# An antibody Fv against an Smr domain

The target is an Smr domain-containing protein from a marine sediment metagenome, and the sequence used may be only one domain of it. The binding site combines a helical face with an adjoining acidic loop.

Target: MEKLDLHSISHMDARNETIRFIEANWKSGGSELEIITGYSLPMQKIVIKVLDEYELEWQIGDYLAVNKGFIRVTLP

The binder is an antibody Fv with a heavy chain (HC) and a light chain (LC), each numbered sequentially rather than by an antibody scheme.

Starting design: VH: EVQLVESGGGLVQPGGSLRLSCAASGFTSDIDSMHWVRQSPGKGLEWVARILLRVGDTRYADSVKGRFTISADTSKNTAYLQMNSLRAEDTAIYYCSRRDWDGDELNDYWGQGTLVTVSS VL: DIQMTQSPILLSASVGDRVTITCRASQDVSNYVAWYQQRTNGSPRLLIYSASSLASGVPSRFSGSRSGTDFTLTISSLQPEDIADYYCQQSKNGYYTFGAGTKVEIK

Modelled complex:
């Protein structure tokens, strides 16, 4: 599973880093990605906007929502 | 100013083919999808296909899958819909549409539509 | 295959009335519902995206809401220029389905 860590990335750069990550890993077959945002609501919103523009399924945190510091993404 | 202009509609017999074009101008967004949506007489809107421009990913409605192909030429800012094995139920006005973000707000753009008539 | 059941088919109201149009999704679609307006002889126009977010340039009298698989478009005070057909659309997983439409007219 490929992971992008945005912890030390500025909000200004986060959009482009997310775009590069998605495009670099774009492939058919339902692969999953993880984007580490920490608990920053503004960072999560930036990432979710990009995911919605690419029409990707996403979920904040794991199934039980115990760790909400990342977003799980499912590729088509 | 932002514009979408469809072309290529016309009259065709069942089993025939047409290629629609959607020329885009004035867009500055770097992440976009282009959609084809049609509207038959006496019916509402029906989504047909979309392409994600930056990755080339395509999706089709079940009603057209295998018969229609969406594509784009980003150097010409133009999307296409190749329609093969046309049927009477494909008769509709075909719109292209594109979404574009302006900061935190979403803009929506549609062309004027191009009429496709499939008649024997 | 996700169906969007839209109601009513025809809505007659007076200027200034609060009007409500509903769509029910046949399964969960999260918040991936949009609402479109289409005036006579016009192209569709996006009003609401993500169930409740107002699109750029859309008057604030338009609003959207979600309760489970039920989605609502509300016009708080109907204006003459709001005479149009209205469509909901789901877009979950990158596949799109429109509702059958609602014609709004002034009585």
């Amino acid at each position: 599973m490929e992971k992008l860590d945005l912890h030390s990335i500025s909000h200004m750069d986060a959009r482009n880093e997310t775009i590069r990550f998605i495009e670099a890993n774009w492939k058919s077959g339902g692969s999953e990605l993880e984007i580490i945002t920490g608990y920053s609501l503004p960072m999560q919103k930036i990432v979710i906007k990009v995911l919605d523009e690419y029409e990707l399924e996403w979920q904040i945190g794991d199934y039980l929502a115990v760790n909400k510091g990342f977003i799980r993404v499912t590729l088509p | 100013e932002v514009q979408l202009v469809e072309s290529g509609g016309g009259l065709v017999q069942p089993g025939g083919s047409l290629r629609l074009s959607c020329a885009a101008s004035g867009f500055t967004s770097d992440i976009d999808s282009m959609h084809w949506v049609r509207q038959s007489p006496g019916k509402g809107l029906e989504w047909v296909a979309r392409i994600l421009l930056r990755v080339g990913d395509t999706r089709y409605a079940d009603s057209v899958k295998g018969r229609f192909t969406i594509s784009a030429d980003t150097s010409k800012n133009t999307a296409y819909l190749q329609m093969n094995s046309l049927r009477a139920e494909d008769t509709a006005i075909y719109y292209c549409s594109r979404r574009d973000w302006d900061g935190d707000e979403l803009n929506d753009y549609w062309g004027q539509g191009t009429l496709v008539t499939v008649s024997s | 295959d996700i169906q969007m059941t839209q109601s009513p088919i025809l809505l007659s109201a007076s200027v200034g009335d609060r009007v409500t149009i509903t769509c029910r999704a046949s399964q969960d679609v999260s918040n991936y519902v949009a609402w479109y307006q289409q005036r006579t002889n016009g192209s569709p126009r996006l009003l609401i995206y993500s169930a409740s977010s107002l699109a750029s340039g859309v008057p604030s009298r338009f609003s959207g809401s979600r309760s489970g698989t039920d989605f609502t478009l509300t016009i708080s005070s109907l204006q003459p220029e709001d005479i149009a057909d209205y469509y909901c659309q789901q877009s979950k997983n990158g596949y799109y389905t429109f509702g059958a439409g609602t014609k709004v007219e002034i009585k």

On the target, the helices present R15, I19, E23, W26, K49, D52, E53 and Y54. Loops supply E55, L56, E57 and P76, and a strand supplies W58. All structures and binding effects here come from computation, not experiment. Each mutant is built on, and compared with, the best design so far, called the incumbent.

## The light chain edge and nearby loops

The first mutant is LC K92R, at a CDR-L3 lysine with no steady target contact. Predicted binding is essentially unchanged, and the starting design stays. The arginine packs against target E57 and forms a salt bridge with it, but LC Y32 and N93 lose hydrogen bonds, which may cancel the gain.

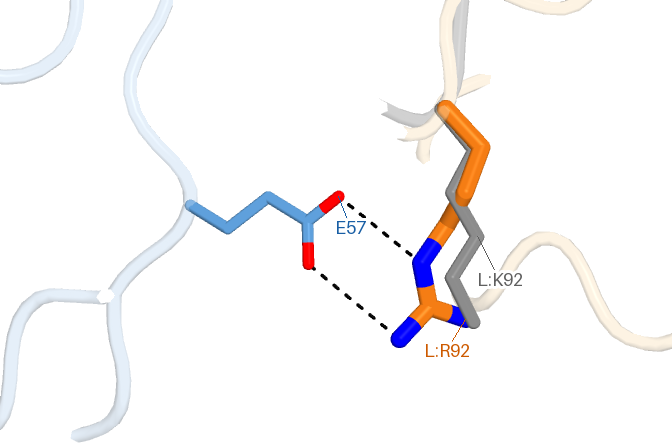
LC K92R beside target E57, with the old binder overlaid on the new pose, the old side chain gray, the new one orange and target residues blue. Only one of the repeated predictions is pictured each time, with dashes for its possible hydrogen bonds; a bond that most other predictions lack is treated as absent in the text.

HC D102E lengthens a CDR-H3 aspartate that has no lasting hold on the target. The change is predicted to boost binding, and this mutant becomes the incumbent. The glutamate makes no steady contact either, so contacts do not explain the gain.

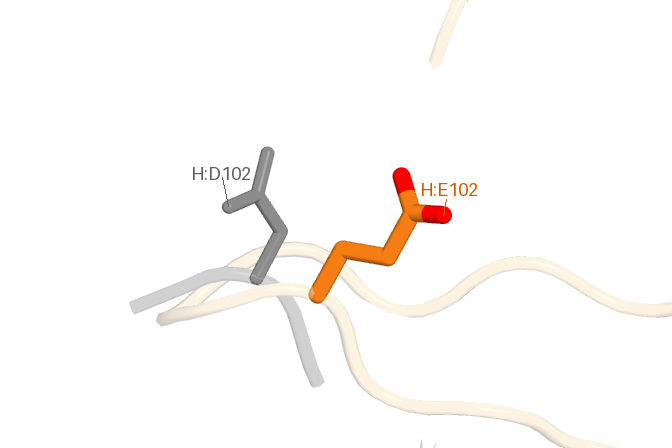
HC D102E, with no target residue near enough to draw.

LC Y32K/N93K replaces a CDR-L1 tyrosine that packs and hydrogen-bonds with target D52, and a CDR-L3 asparagine that grazes target E55 and E57. Predicted binding is about the same, so neither change is kept. LC K32 forms a salt bridge with D52, while LC K93 lies against E57 and makes a backbone hydrogen bond with it. These plausibly just replace what is given up, including the packing of HC R54 on target E23.

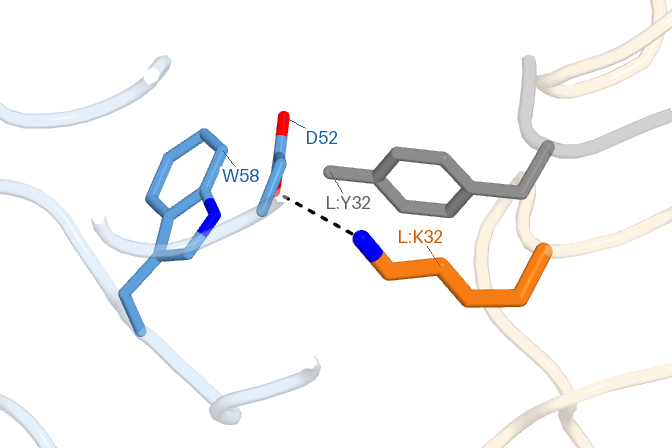
LC Y32K with target D52 and W58.

HC D57N/LC Y32L neutralizes a CDR-H2 aspartate resting on target W26 and replaces the tyrosine that holds target D52. Predicted binding is much weaker. The pose shifts, with HC N57 still on W26 and LC L32 making no steady contact. Leucine cannot hydrogen-bond to D52, but either change could be responsible.

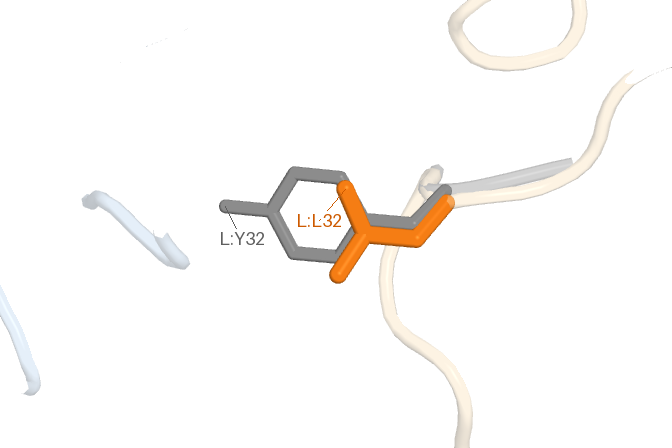
LC Y32L, with the old binder overlaid on the new pose and no target residue within drawing range.

## CDR-H2 and its neighbours

HC R50A removes the arginine that forms a salt bridge with target E55. This is predicted to diminish binding sharply. The alanine makes no steady contact, and HC L52 and R54 both lose their contacts with target Y54. The arginine likely balances the charge of E55 and helps seat the rest of CDR-H2.

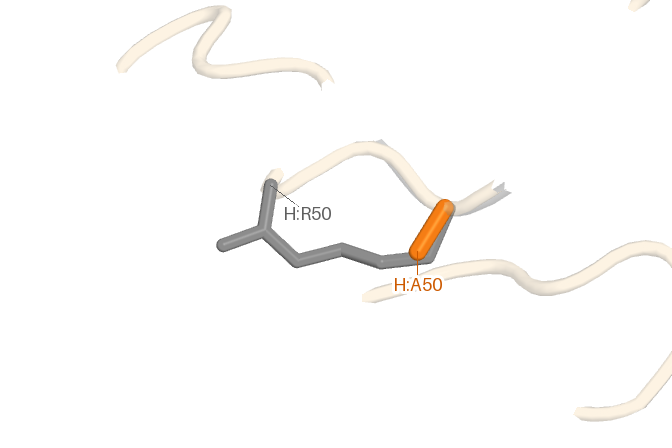
HC R50A, with the old binder overlaid on the new pose and no target residue close enough to show.

HC L52E puts an acid in place of a leucine packed against target W26 and Y54. Predicted binding is greatly reduced, and no reliable pose emerges. A carboxylate is probably a poor fit against aromatic rings, especially with target E53 and E55 nearby.

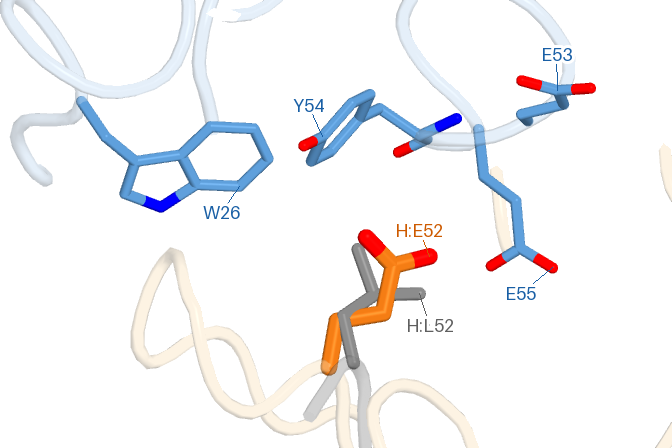
HC L52E overlaid on the earlier pose, with target W26, E53, Y54 and E55.

HC G56L/D100T alters a CDR-H2 glycine and a CDR-H3 aspartate, neither in steady contact with the target. Predicted binding is stronger, and both changes join HC D102E in the incumbent. The new residues also make no steady contact. Altered loop shape or less negative charge near an acidic site might help, but the two changes cannot be separated.

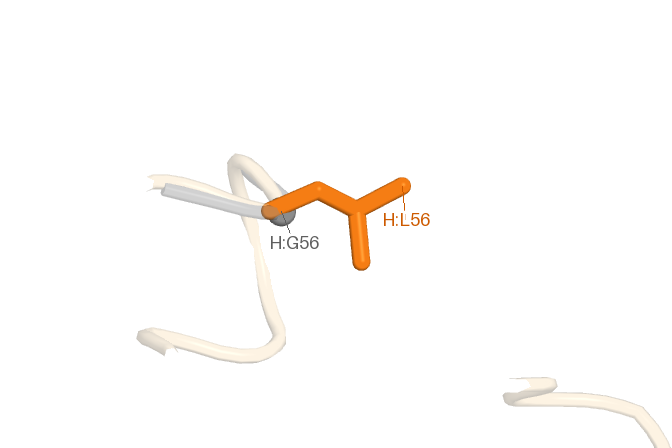
HC G56L, with no target residue near enough to draw.

HC R54Y/R59D replaces two CDR-H2 arginines. HC R54 packs and forms a salt bridge with target E23 and hydrogen-bonds to target Y54, while HC R59 only brushes target E55 and P76. The pair is predicted to diminish binding severely, and the mutant has no dependable pose. Losing the E23 bridge and adding an acid near E55 are both plausible causes.

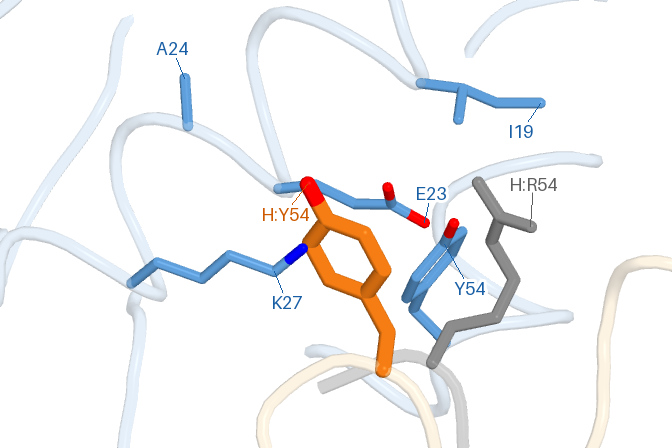
HC R54Y overlaid on the earlier pose, with target I19, E23, A24, K27 and Y54.

HC S29G/D57N combines a change at a CDR-H1 serine lacking steady contact with neutralization of the aspartate on target W26. Predicted binding is far weaker. HC G29 makes no steady contact and N57 stays on W26, but the pose moves. HC R99 takes over the target E55 bridge from R50, and HC V55 leaves W26. Suspicion falls on the recurring D57N, although glycine could also loosen CDR-H1.

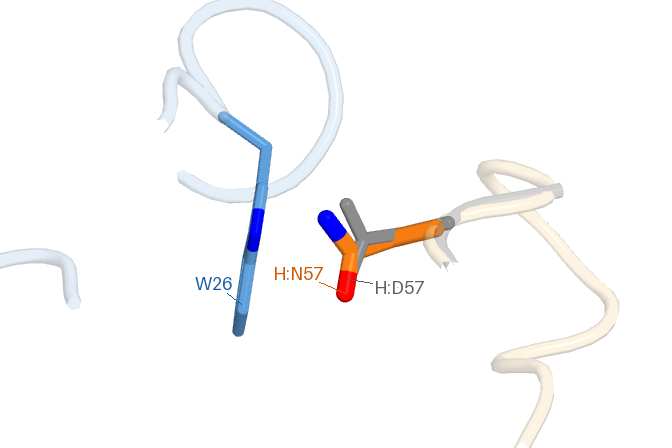
HC D57N with target W26, the old binder overlaid on the new pose.

HC D30S/S33T changes two CDR-H1 residues with no steady contact in the incumbent, though D30 paired with target R15 in the starting design. Predicted binding is improved, and both changes carry forward. HC S30 has no steady contact and T33 just reaches target E55. LC N93 gains packing on target E57, while HC R54 loses its hydrogen bond to target Y54. These small differences offer no clear explanation.

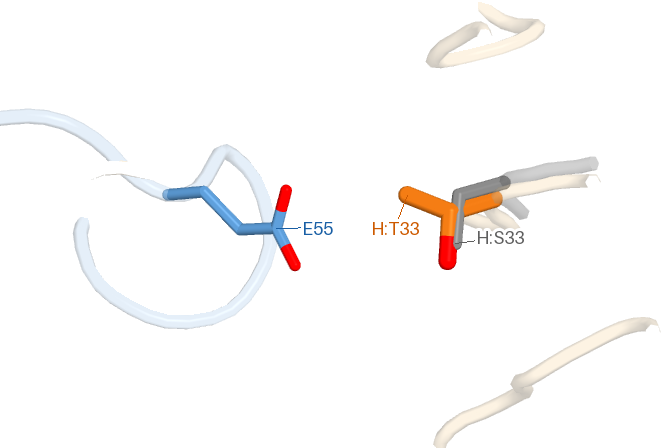
HC S33T with target E55.

HC V55I adds one carbon to a valine lying against target E23 and W26. Predicted binding is much reduced. Isoleucine touches the same residues, and LC N93 loses its packing on target E57. The space may be too tight for the larger side chain, though the contacts do not show this.

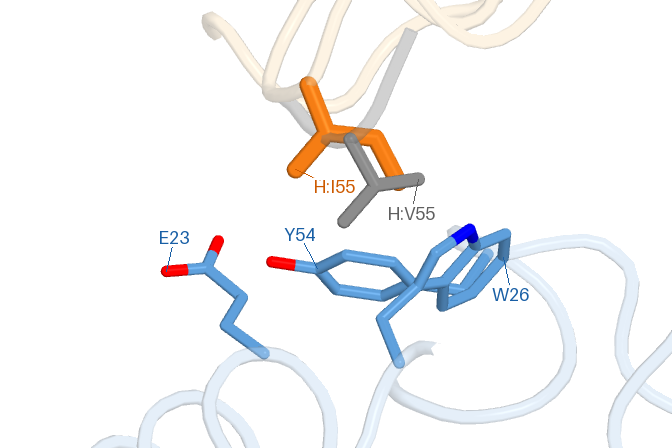
HC V55I with target E23, W26 and Y54.

HC L52I moves the branch point of the leucine, which now packs on target Y54. The swap is predicted to diminish binding greatly. Isoleucine reaches both W26 and Y54, but the pose shifts, breaking the HC R50 bridge to target E55 and the hold of LC Y32 on target D52. Shape, as well as hydrophobicity, appears to matter here.

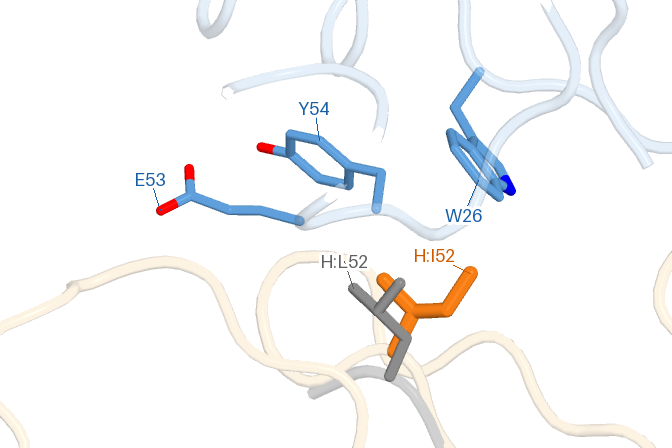
HC L52I with target W26, E53 and Y54.

## The hydrophobic face of the helices

HC I31L/D57N changes the CDR-H1 isoleucine that packs against target I19, E53 and Y54, along with the aspartate on target W26. Predicted binding is far weaker. HC L31 keeps only Y54, while N57 remains on W26. Poorer packing may contribute, but D57N again clouds the attribution.

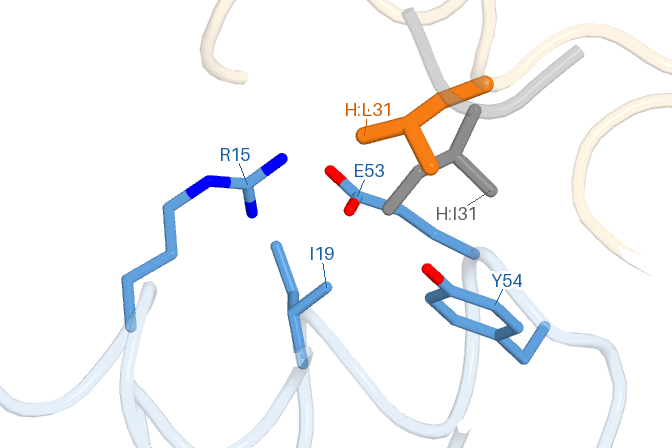
HC I31L with target R15, I19, E53 and Y54.

HC L52F/R59S enlarges the leucine on target Y54 and shortens the arginine that skims target P76. Predicted binding is sharply reduced. The phenylalanine packs on target W26 instead, and the serine makes no steady contact. HC R99 again replaces R50 at target E55, and HC W101 loses its packing on target K49. The ring may disturb the fit, although R59S could share the blame.

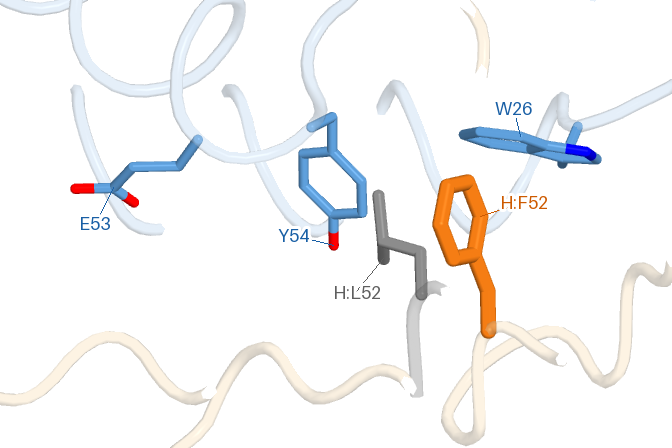
HC L52F with target W26, E53 and Y54.

HC I31V/D57V puts valine in place of both the isoleucine on target I19, E53 and Y54 and the aspartate on target W26. Together they are predicted to diminish binding by a wide margin. HC V31 keeps E53 and Y54 but loses I19, and V57 still rests on W26. Shorter reach at one position or lost polarity at the other could be the cause.

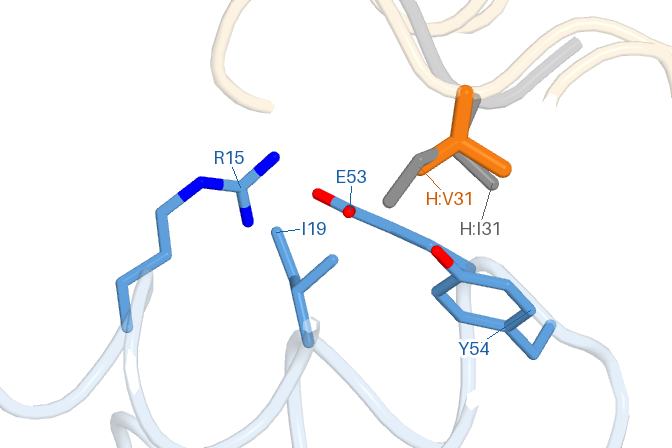
HC I31V with target R15, I19, E53 and Y54.

## Around target D52 and E55

LC Y32L/Y96W replaces two tyrosines that pack and hydrogen-bond with target acids, Y32 with D52 and CDR-L3 Y96 with E55. Predicted binding is much weaker. The leucine lies against target E57 instead, and the tryptophan hardly meets E55. Losing the hydroxyl groups is a likely cost, which a new hydrogen bond from HC H35 to E55 does not offset.

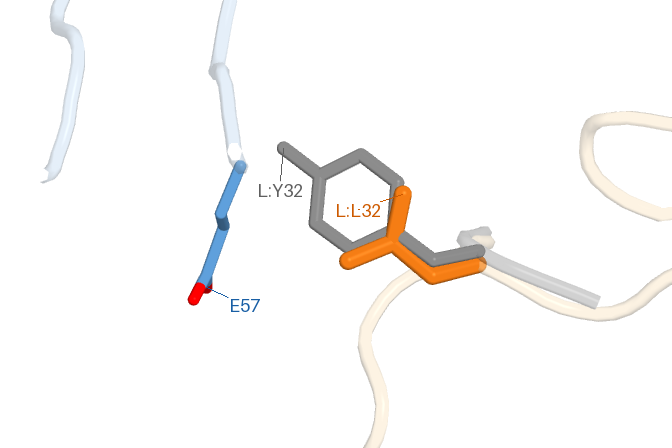
LC Y32L with target E57, the old binder overlaid on the new pose.

HC I31S/LC Y32R changes the isoleucine on target I19, E53 and Y54 and the tyrosine on target D52. Predicted binding is greatly reduced. The arginine forms a salt bridge with D52 and hydrogen-bonds to the backbone of target L56, but the serine only grazes target R15 and E53. Since lysine was tolerated at LC position 32 in another pair, the lost isoleucine packing is the likelier cause, though unproven.

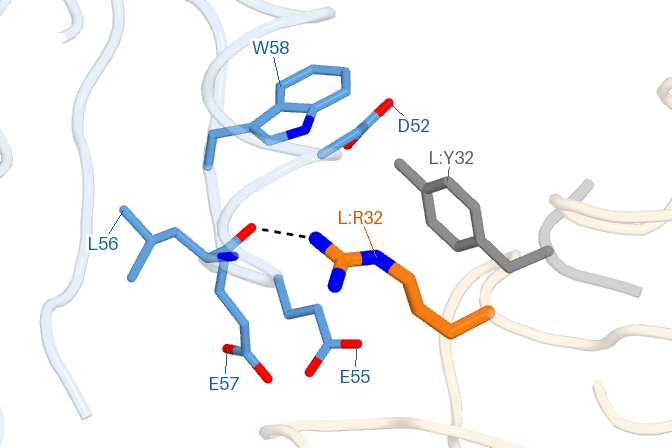
LC Y32R with target D52, E55, L56, E57 and W58.

HC T33K/LC Y96H alters the threonine that just reaches target E55 and the tyrosine that packs and hydrogen-bonds with it. The mutant's predicted binding is far weaker. The lysine packs on E55 and forms a salt bridge, while the histidine keeps the hydrogen bond without the packing. HC G103 loses its backbone hydrogen bond to target K49. Crowding around E55, already paired with HC R50, may outweigh the added attraction.

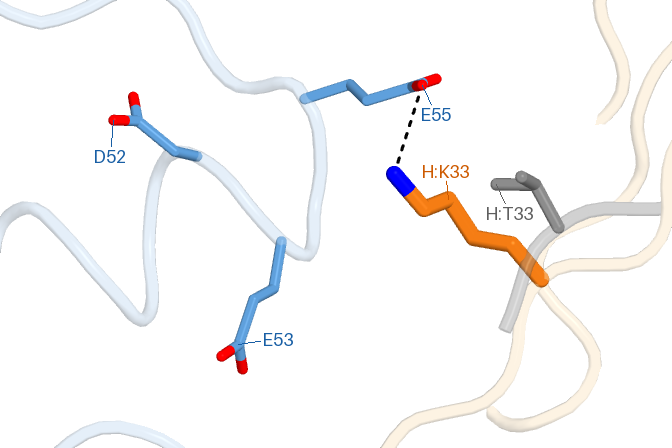
HC T33K with target D52, E53 and E55.

## The resulting interface

The best design overall carries HC D30S/S33T/G56L/D100T/D102E with the original LC. Its predicted binding is much stronger than the starting design's, and its interface is modelled with confidence.

Final design: VH: EVQLVESGGGLVQPGGSLRLSCAASGFTSSIDTMHWVRQSPGKGLEWVARILLRVLDTRYADSVKGRFTISADTSKNTAYLQMNSLRAEDTAIYYCSRRTWEGDELNDYWGQGTLVTVSS VL: DIQMTQSPILLSASVGDRVTITCRASQDVSNYVAWYQQRTNGSPRLLIYSASSLASGVPSRFSGSRSGTDFTLTISSLQPEDIADYYCQQSKNGYYTFGAGTKVEIK

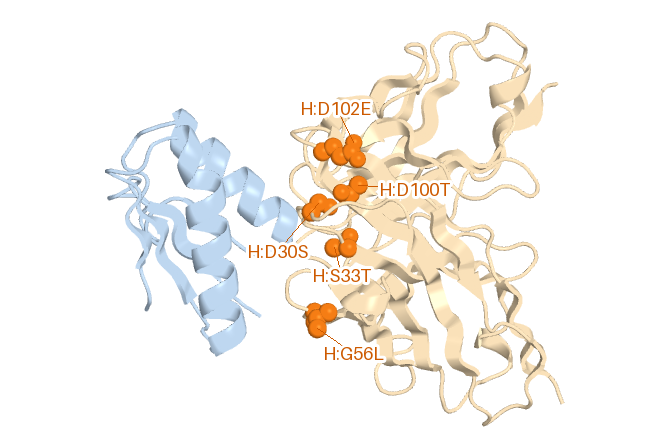
The final complex, with the target pale blue, the binder pale orange and side chains that differ from the start as orange spheres.

The predictions favor closely fitted aliphatic side chains on the helical face: isoleucine at HC 31 against target I19, E53 and Y54, leucine at HC 52 against Y54, and valine at HC 55 against E23 and W26. Around them, they favor arginine at HC 50 for target E55 and at HC 54 for E23, and tyrosine at LC 32 for D52 and at LC 96 for E55. HC W101 on target K49 and E53, and the HC G103 backbone bond to K49, persist but were never varied. Aspartate looks safest at HC 57, although its replacements always came with another change.

The predictions argue against removing HC R50, placing an acid at HC 52, or making even conservative swaps at HC 52 and 55. New salt bridges do not by themselves signal better predicted binding. The predicted gains all come from HC loop positions with little or no direct contact, so these are the most promising places to vary while the core stays intact.